The binder, a nanobody, covers a patch of a bacterial DUF488 domain-containing protein where a helix lies beside strand and loop residues. The patch offers aromatic and aliphatic side chains, with polar and charged groups around them.

Target sequence: MVINTKRWCDPNSPTDGWRILVCRYRPRGLPKKDETWDIWFRQLAPSRELHAKAYGKVTGIPIVWDKYCLQYFKEMNNKNSQNLIAFLAKVIESGENITLLCSSACTDENHCHRQLLKKMIEDKLSEAHRIKDPERFK

Starting nanobody: EVQLVESGGGLVQPGGSLRLSCTASGMDSRFYDVGWYRQAPGNQRELAATIMFDGATNYADSVKGRFTISRDKNTVYLQMNSLKPEDTAVYYCHLQLIRRGGPNEEYWGQGTQVTVSS

Folding the sequences together gives this model.
Amino acid sequence: MVINTKRWCDPNSPTDGWRILVCRYRPRGLPKKDETWDIWFRQLAPSRELHAKAYGKVTGIPIVWDKYCLQYFKEMNNKNSQNLIAFLAKVIESGENITLLCSSACTDENHCHRQLLKKMIEDKLSEAHRIKDPERFK
Amino acid sequence: EVQLVESGGGLVQPGGSLRLSCTASGMDSRFYDVGWYRQAPGNQRELAATIMFDGATNYADSVKGRFTISRDKNTVYLQMNSLKPEDTAVYYCHLQLIRRGGPNEEYWGQGTQVTVSS
Repeated sequence: MVINTKRWCDPNSPTDGWRILVCRYRPRGLPKKDETWDIWFRQLAPSRELHAKAYGKVTGIPIVWDKYCLQYFKEMNNKNSQNLIAFLAKVIESGENITLLCSSACTDENHCHRQLLKKMIEDKLSEAHRIKDPERFK
Repeated sequence: EVQLVESGGGLVQPGGSLRLSCTASGMDSRFYDVGWYRQAPGNQRELAATIMFDGATNYADSVKGRFTISRDKNTVYLQMNSLKPEDTAVYYCHLQLIRRGGPNEEYWGQGTQVTVSS
């Protein structure tokens, strides 16, 4: 059970499992038959405003990563987004893999919402393991 | 292959309650939505309620506040309260399975009759 992250245009792998697009916008000019994702969770993408700030389009200077992270976590703090994150944690817990797919323009994997989303899913898994303490059923 | 087994229909007086159930089997993933559609004589089939794989629900305006859709593993329930004669219809379970690398698949139950009459 693995959570992978890539760009939607990166090569497929047999271990990708469910390929989930988490971009705000659908890739331009891509025929439906050429889509590389199985499902699109737009609710897990940064807002239009946060996306614009990340590329410096609001002030001319890109938002610093720490502030980006705080804003992204704030945006994900709603029922719909949290339900999807919990659902993805259950998919992983059941033994399936997922791959979170971001924009082809995202070339710095360490400063991308896909890593923040991966951590949020992993945090849900850690909470579930704590509740499943085997002392009750050893 | 996906199979849907419906139950819970019947005859009830106005103001009464019924609980429909739909047990689904044969799905190869957790990525599917389940809904209840209904069709009264002479009408087109219309959505009553849906529950998505993430737990989100949606209701037709005509049933809001009276019907509640819920899910327990592979069984989806429709609790129908304060039933009215206009709720009389055949109720169909509908499952939409999201496919990896292909178009989504749709499955329908055989339908269960709900009759609200004094």

Residues are numbered sequentially along each chain, not by an antibody scheme. All structures and binding outcomes here are computed, not measured.

At the start, Ser29, Arg30 and Phe31 of the binder's CDR1 together cover target Trp18, Ile39, Phe87 and Val91. In CDR2, Phe53 and Asp54 reach target Ile39, Phe41, Leu84 and Phe87, while Arg100 of CDR3 sits by target Asp38. Each candidate is made by editing the incumbent, the best binder so far.

## Candidate 1: positions 30 and 53

Together, p.Arg30Asp and p.Phe53Asn give a large predicted loss. In the incumbent, Arg30 rests against target Phe87 and Val91, and Phe53 against target Ile39, Phe41 and Phe87. The candidate cannot be placed reliably on the target. Short polar side chains probably suit this greasy surface poorly, though the two effects cannot be separated.

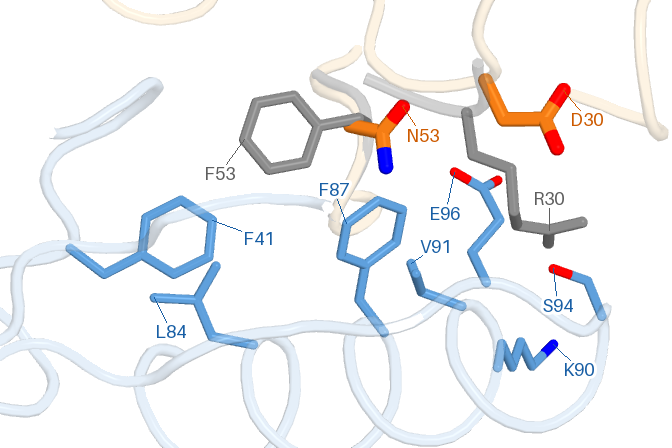
Edits p.Phe53Asn and p.Arg30Asp overlaid on the incumbent's pose, with old side chains gray, new ones orange, and target residues including Phe41, Phe87 and Val91 blue. Throughout, dashed lines are the polar contacts of just the one model drawn; the discussion ignores those that don't recur across predictions.

## Candidate 2: positions 54 and 100

With p.Asp54Ser and p.Arg100Gly, computed binding goes down sharply. The incumbent's Arg100 forms a salt bridge with target Asp38, hydrogen-bonds to the backbone of target Gly17 and lies against target Trp18. Glycine has no side chain to do that work, which may be why no dependable pose emerges. Changing binder Asp54, which touches target Leu84, could also contribute.

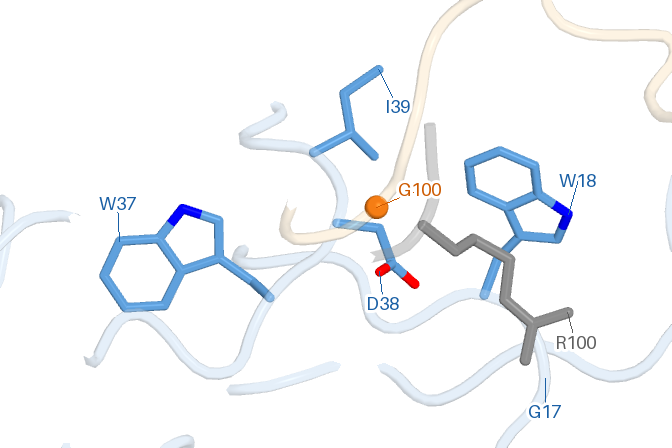
Edit p.Arg100Gly overlaid on the incumbent's pose, near target Gly17, Trp18 and Asp38.

## Candidate 3: positions 30 and 54

The pair p.Arg30Asn and p.Asp54Ser is predicted to diminish binding greatly. The original residues touch Phe87, Val91 and Leu84 on the target helix, and the new contacts are uncertain. Both replacements are shorter, so lost reach is a plausible cause.

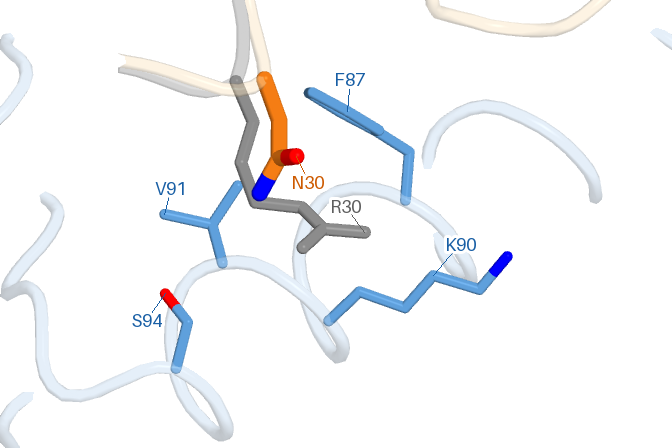
Edit p.Arg30Asn beside target Phe87, Lys90, Val91 and Ser94.

## Candidate 4: positions 30 and 99

Predicted affinity decreases with p.Arg30Trp and p.Arg99Phe. Binder Arg99 has no consistent target contact, whereas position 30 faces target Phe87 and Val91. Tryptophan is hydrophobic but may be too bulky there. With two edits and no trustworthy pose, that remains a guess.

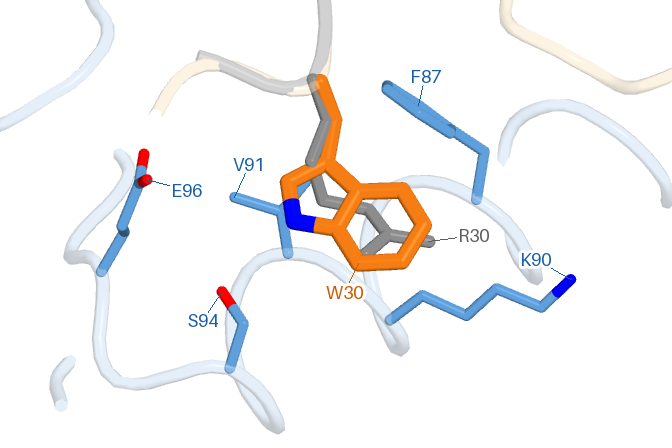
Edit p.Arg30Trp with target Phe87, Lys90 and Val91.

## Candidate 5: positions 29 and 54

For p.Ser29Asp with p.Asp54Trp, the predicted effect is strongly negative. The incumbent's Ser29 touches target Trp18, and its Asp54 touches target Leu84. The candidate's placement is unresolved, but a new charge against the target's indole, or a large ring beside its helix, could each be costly.

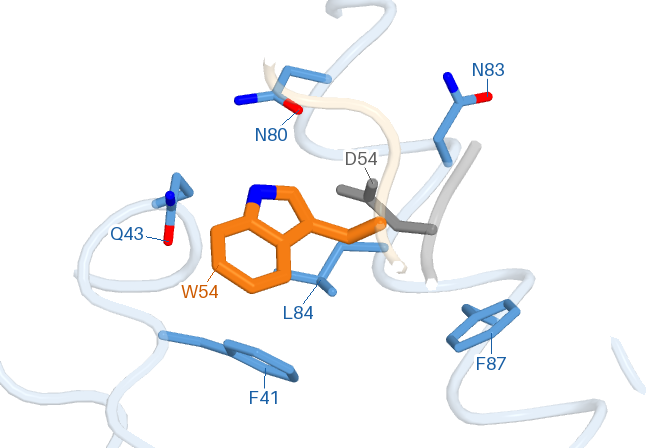
Edit p.Asp54Trp among target Gln43, Asn80, Asn83 and Leu84.

## Candidate 6: position 53

On its own, p.Phe53Gly brings a large predicted loss. It removes the ring that meets target Ile39, Phe41 and Phe87, and no convincing pose remains. This suggests that the hydrophobic cluster needs a side chain to cover it, although glycine may also loosen CDR2.

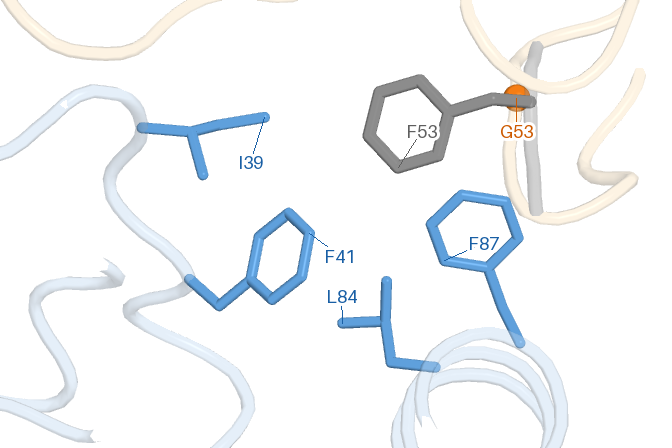
Edit p.Phe53Gly superposed on the incumbent's pose, with target Ile39, Phe41, Leu84 and Phe87.

## Candidate 7: positions 98 and 100

Combining p.Ile98Glu and p.Arg100Phe sends computed binding far down. Binder Ile98 only grazes target Trp18 and Ile39, while binder Arg100 pairs with target Asp38. The new geometry is uncertain, but phenylalanine cannot keep that salt bridge, and glutamate may repel the target's carboxylate.

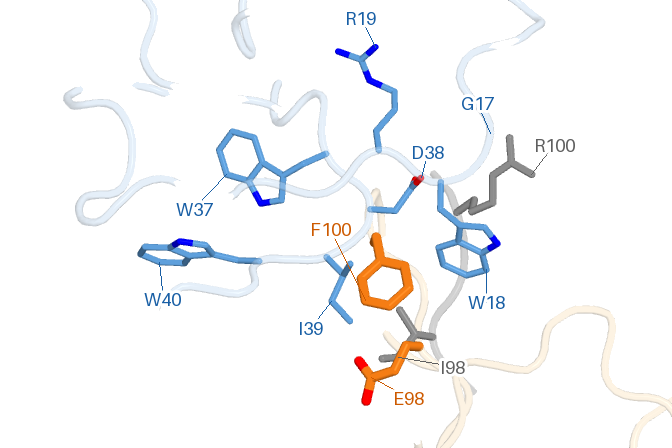
Edits p.Arg100Phe and p.Ile98Glu on the incumbent's pose, near target Trp18, Asp38 and Ile39.

## Candidate 8: positions 53 and 99

With p.Phe53Pro and p.Arg99Gly, predicted affinity decreases steeply. Proline is unlikely to cover target Ile39, Phe41 and Phe87 as the phenyl ring does, and the binder finds no reliable position. Binder Arg99 has no regular contact to lose, but either edit could alter the shape of its loop.

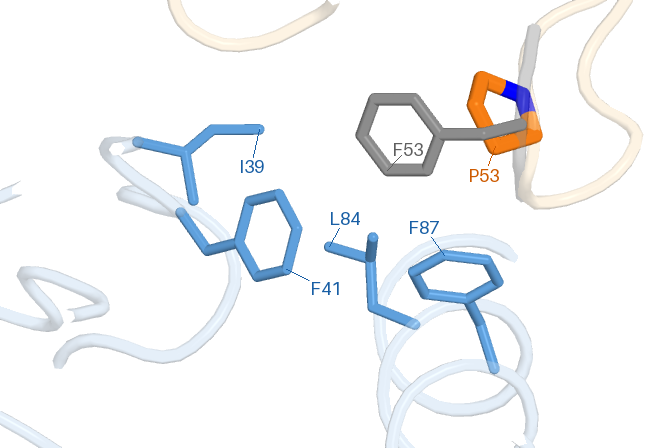
Edit p.Phe53Pro on the incumbent's pose, facing target Ile39, Phe41 and Phe87.

## Candidate 9: position 53

The single edit p.Phe53Ile is predicted to boost binding greatly, and this candidate becomes the incumbent. Isoleucine keeps the contacts with target Phe41 and Phe87 and trades target Ile39 for Leu84. Other binder residues gain too: Phe31 reaches target Phe41, and Asp54 now hydrogen-bonds to target Gln43 and touches target Asn80.

A smaller side chain that is still substantial and hydrophobic seems to let the loops settle closer. That would also fit the losses seen with glycine, asparagine and proline, which offer less nonpolar reach.

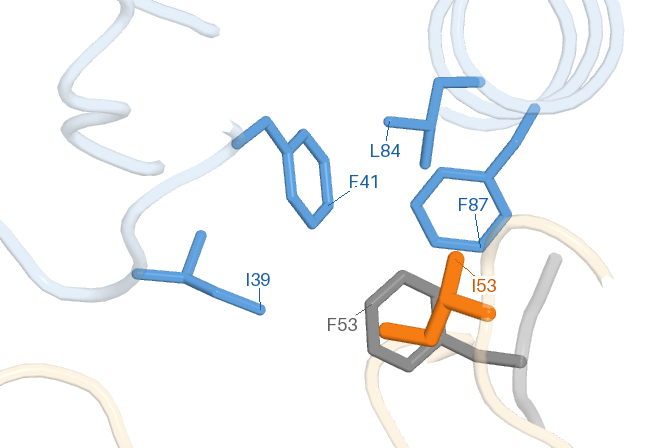
Edit p.Phe53Ile with target Ile39, Phe41, Leu84 and Phe87.

## Candidate 10: positions 31 and 101

The edits p.Phe31Arg and p.Gly101Arg have a strongly negative predicted effect. The incumbent's Phe31 sits among target Trp18, Ile39, Phe41, Phe87 and Val91, while its Gly101 just brushes target Asp38. No pose is well supported. Burying a charge in that hydrophobic center probably costs more than another arginine near the aspartate could return.

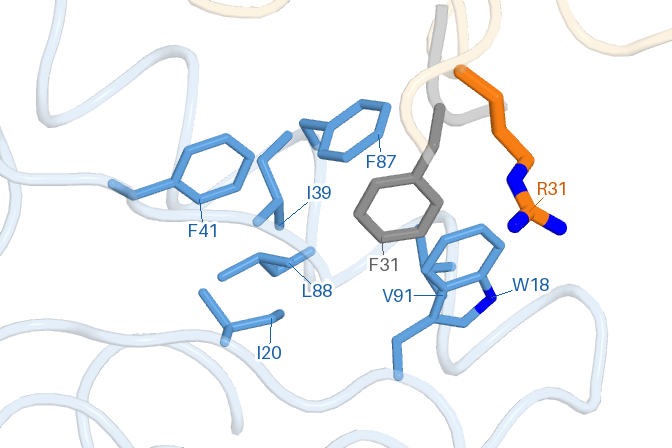
Edit p.Phe31Arg overlaid on the incumbent's pose, among target Trp18, Ile39, Phe87 and Val91.

## Candidate 11: positions 55 and 98

Computed binding goes down heavily with p.Gly55Ala and p.Ile98Ala. Binder Gly55 only skims target Asn80 and Asn83, and binder Ile98 skims target Trp18, Asp38 and Ile39. Such light contacts do not explain why the pose becomes uncertain. Either residue might instead support a loop conformation.

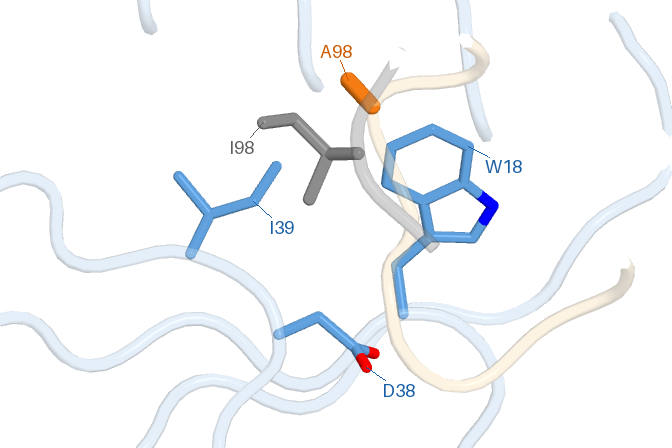
Edit p.Ile98Ala near target Trp18, Asp38 and Ile39.

## Candidate 12: positions 30 and 53

Together, p.Arg30Leu and p.Ile53Leu give a predicted gain, and both are carried forward. Binder Leu30 lies against target Phe87, Lys90 and Val91, as arginine does in the outgoing incumbent, so those contacts evidently need no positive charge. Binder Leu53 keeps target Phe41 and Phe87 but gives up Leu84. Leucine at 30 may match the nonpolar helix face better, though neither edit can be credited alone.

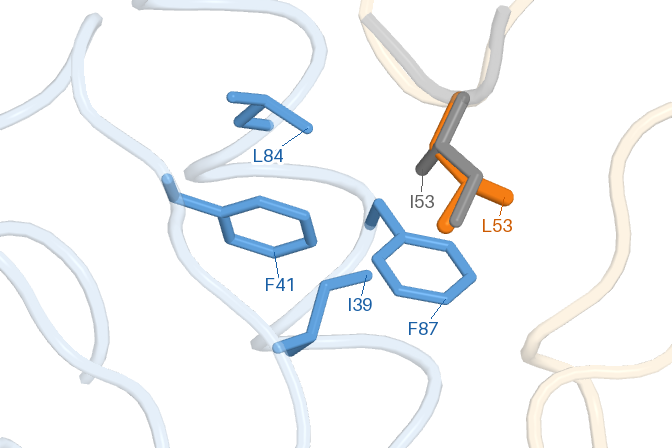
Edit p.Ile53Leu beside target Ile39, Phe41, Leu84 and Phe87.

## Candidate 13: positions 31 and 54

Pairing p.Phe31Gly with p.Asp54Asn is predicted to diminish binding severely. Glycine removes the ring that contacts target Trp18, Ile39, Phe87 and Val91. The incumbent's Asp54 hydrogen-bonds to target Gln43 and, through its own backbone, to target Asn83. Asparagine could in principle keep such bonds, so the missing ring is the likelier cause, but there is no reliable pose to check.

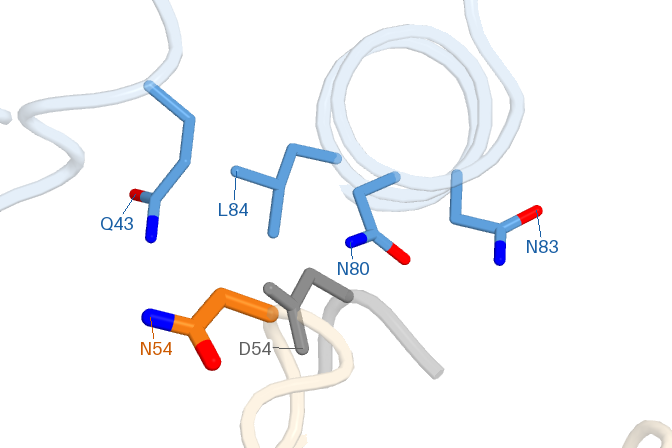
Edit p.Asp54Asn with target Gln43, Asn80, Asn83 and Leu84.

## Candidate 14: positions 52 and 56

With p.Met52Ala and p.Ala56Ser, predicted affinity increases, and both edits join the incumbent. Binder position 52 has no lasting target contact before or after, and position 56 only brushes target Asn80 in both designs. The contacts do not explain the gain, which may come from how CDR2 is held.

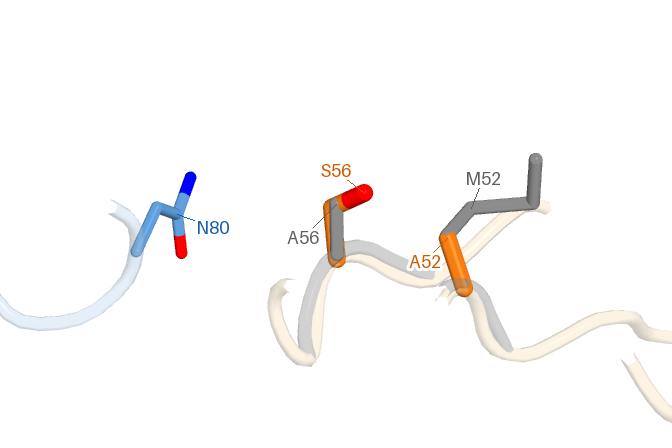
Edits p.Ala56Ser and p.Met52Ala with target Asn80.

## Candidate 15: positions 102 and 104

The predicted effect of p.Gly102Gln with p.Asn104Tyr is negative. Neither CDR3 position engages the target consistently in either design, yet the salt bridge from binder Arg100 to target Asp38 disappears. The edits probably shift the loop that presents the arginine.

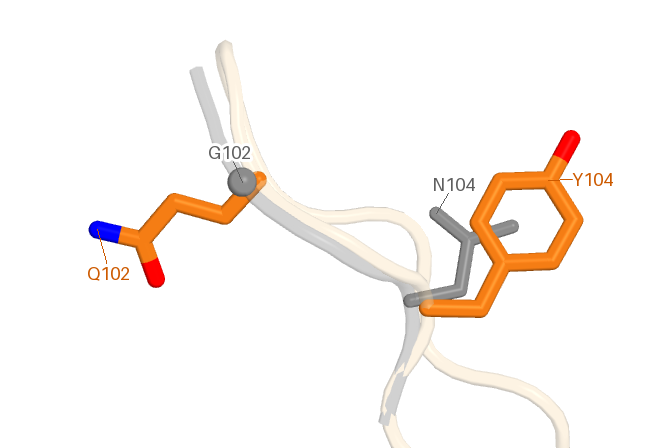
Edits p.Gly102Gln and p.Asn104Tyr, with no target residue close enough to draw.

## Candidate 16: position 34

With p.Val34Met alone, computed binding goes down. Neither side chain makes a stable target contact, but binder Asp54 loses its hydrogen bonds to target Gln43 and Asn83 and its contact with target Asn80. The longer methionine may disturb packing within the nanobody and displace CDR2.

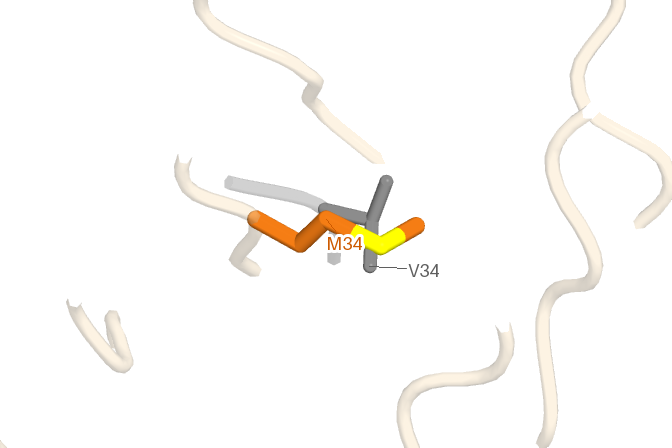
Edit p.Val34Met, with no target residue near enough to show.

## Candidate 17: positions 34 and 102

Combining p.Val34Met and p.Gly102Gln produces a large predicted loss. Both positions still lack steady target contacts, and binder Asp54 loses the same interactions as with methionine alone. The steeper drop suggests that the glutamine adds a cost in this setting, though the contacts do not reveal how.

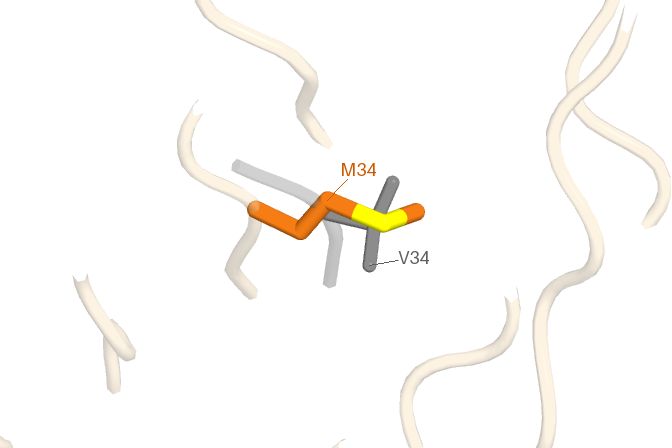
Edit p.Val34Met in this candidate, with no target residue within drawing range.

## The resulting design and what the target wants

Candidate 14 is the best overall, with a large predicted gain over the start. It carries p.Arg30Leu, p.Met52Ala, p.Phe53Leu and p.Ala56Ser, and its interface is modelled with confidence.

Final sequence: EVQLVESGGGLVQPGGSLRLSCTASGMDSLFYDVGWYRQAPGNQRELAATIALDGSTNYADSVKGRFTISRDKNTVYLQMNSLKPEDTAVYYCHLQLIRRGGPNEEYWGQGTQVTVSS

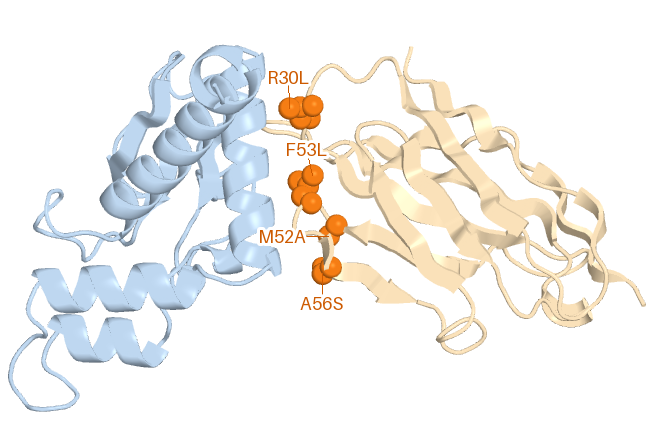
The whole final complex, with the target pale blue, the binder pale orange, and side chains that differ from the start as orange spheres.

The predictions favor a hydrophobic center built from binder positions 30, 31 and 53. Phe31 spans target Trp18, Ile39, Phe87 and Val91, and Leu30 lies along the target helix. At 53, a medium aliphatic side chain, isoleucine or leucine, covers target Phe41 and Phe87.

They also favor a polar anchor on each side. Binder Asp54 hydrogen-bonds to target Gln43 and Asn83, and binder Arg100 engages target Asp38 and the Gly17 backbone. Alanine at binder position 52 and serine at 56 are favored as a pair, for reasons the contacts leave open.

The predictions argue against glycine, proline or short polar residues in the center, charge at binder position 31, and replacing either anchor, although most of that evidence comes from paired edits. They also disfavor methionine at 34 and the larger residues tried at 102 and 104, which appear to unsettle the anchors without engaging the target themselves.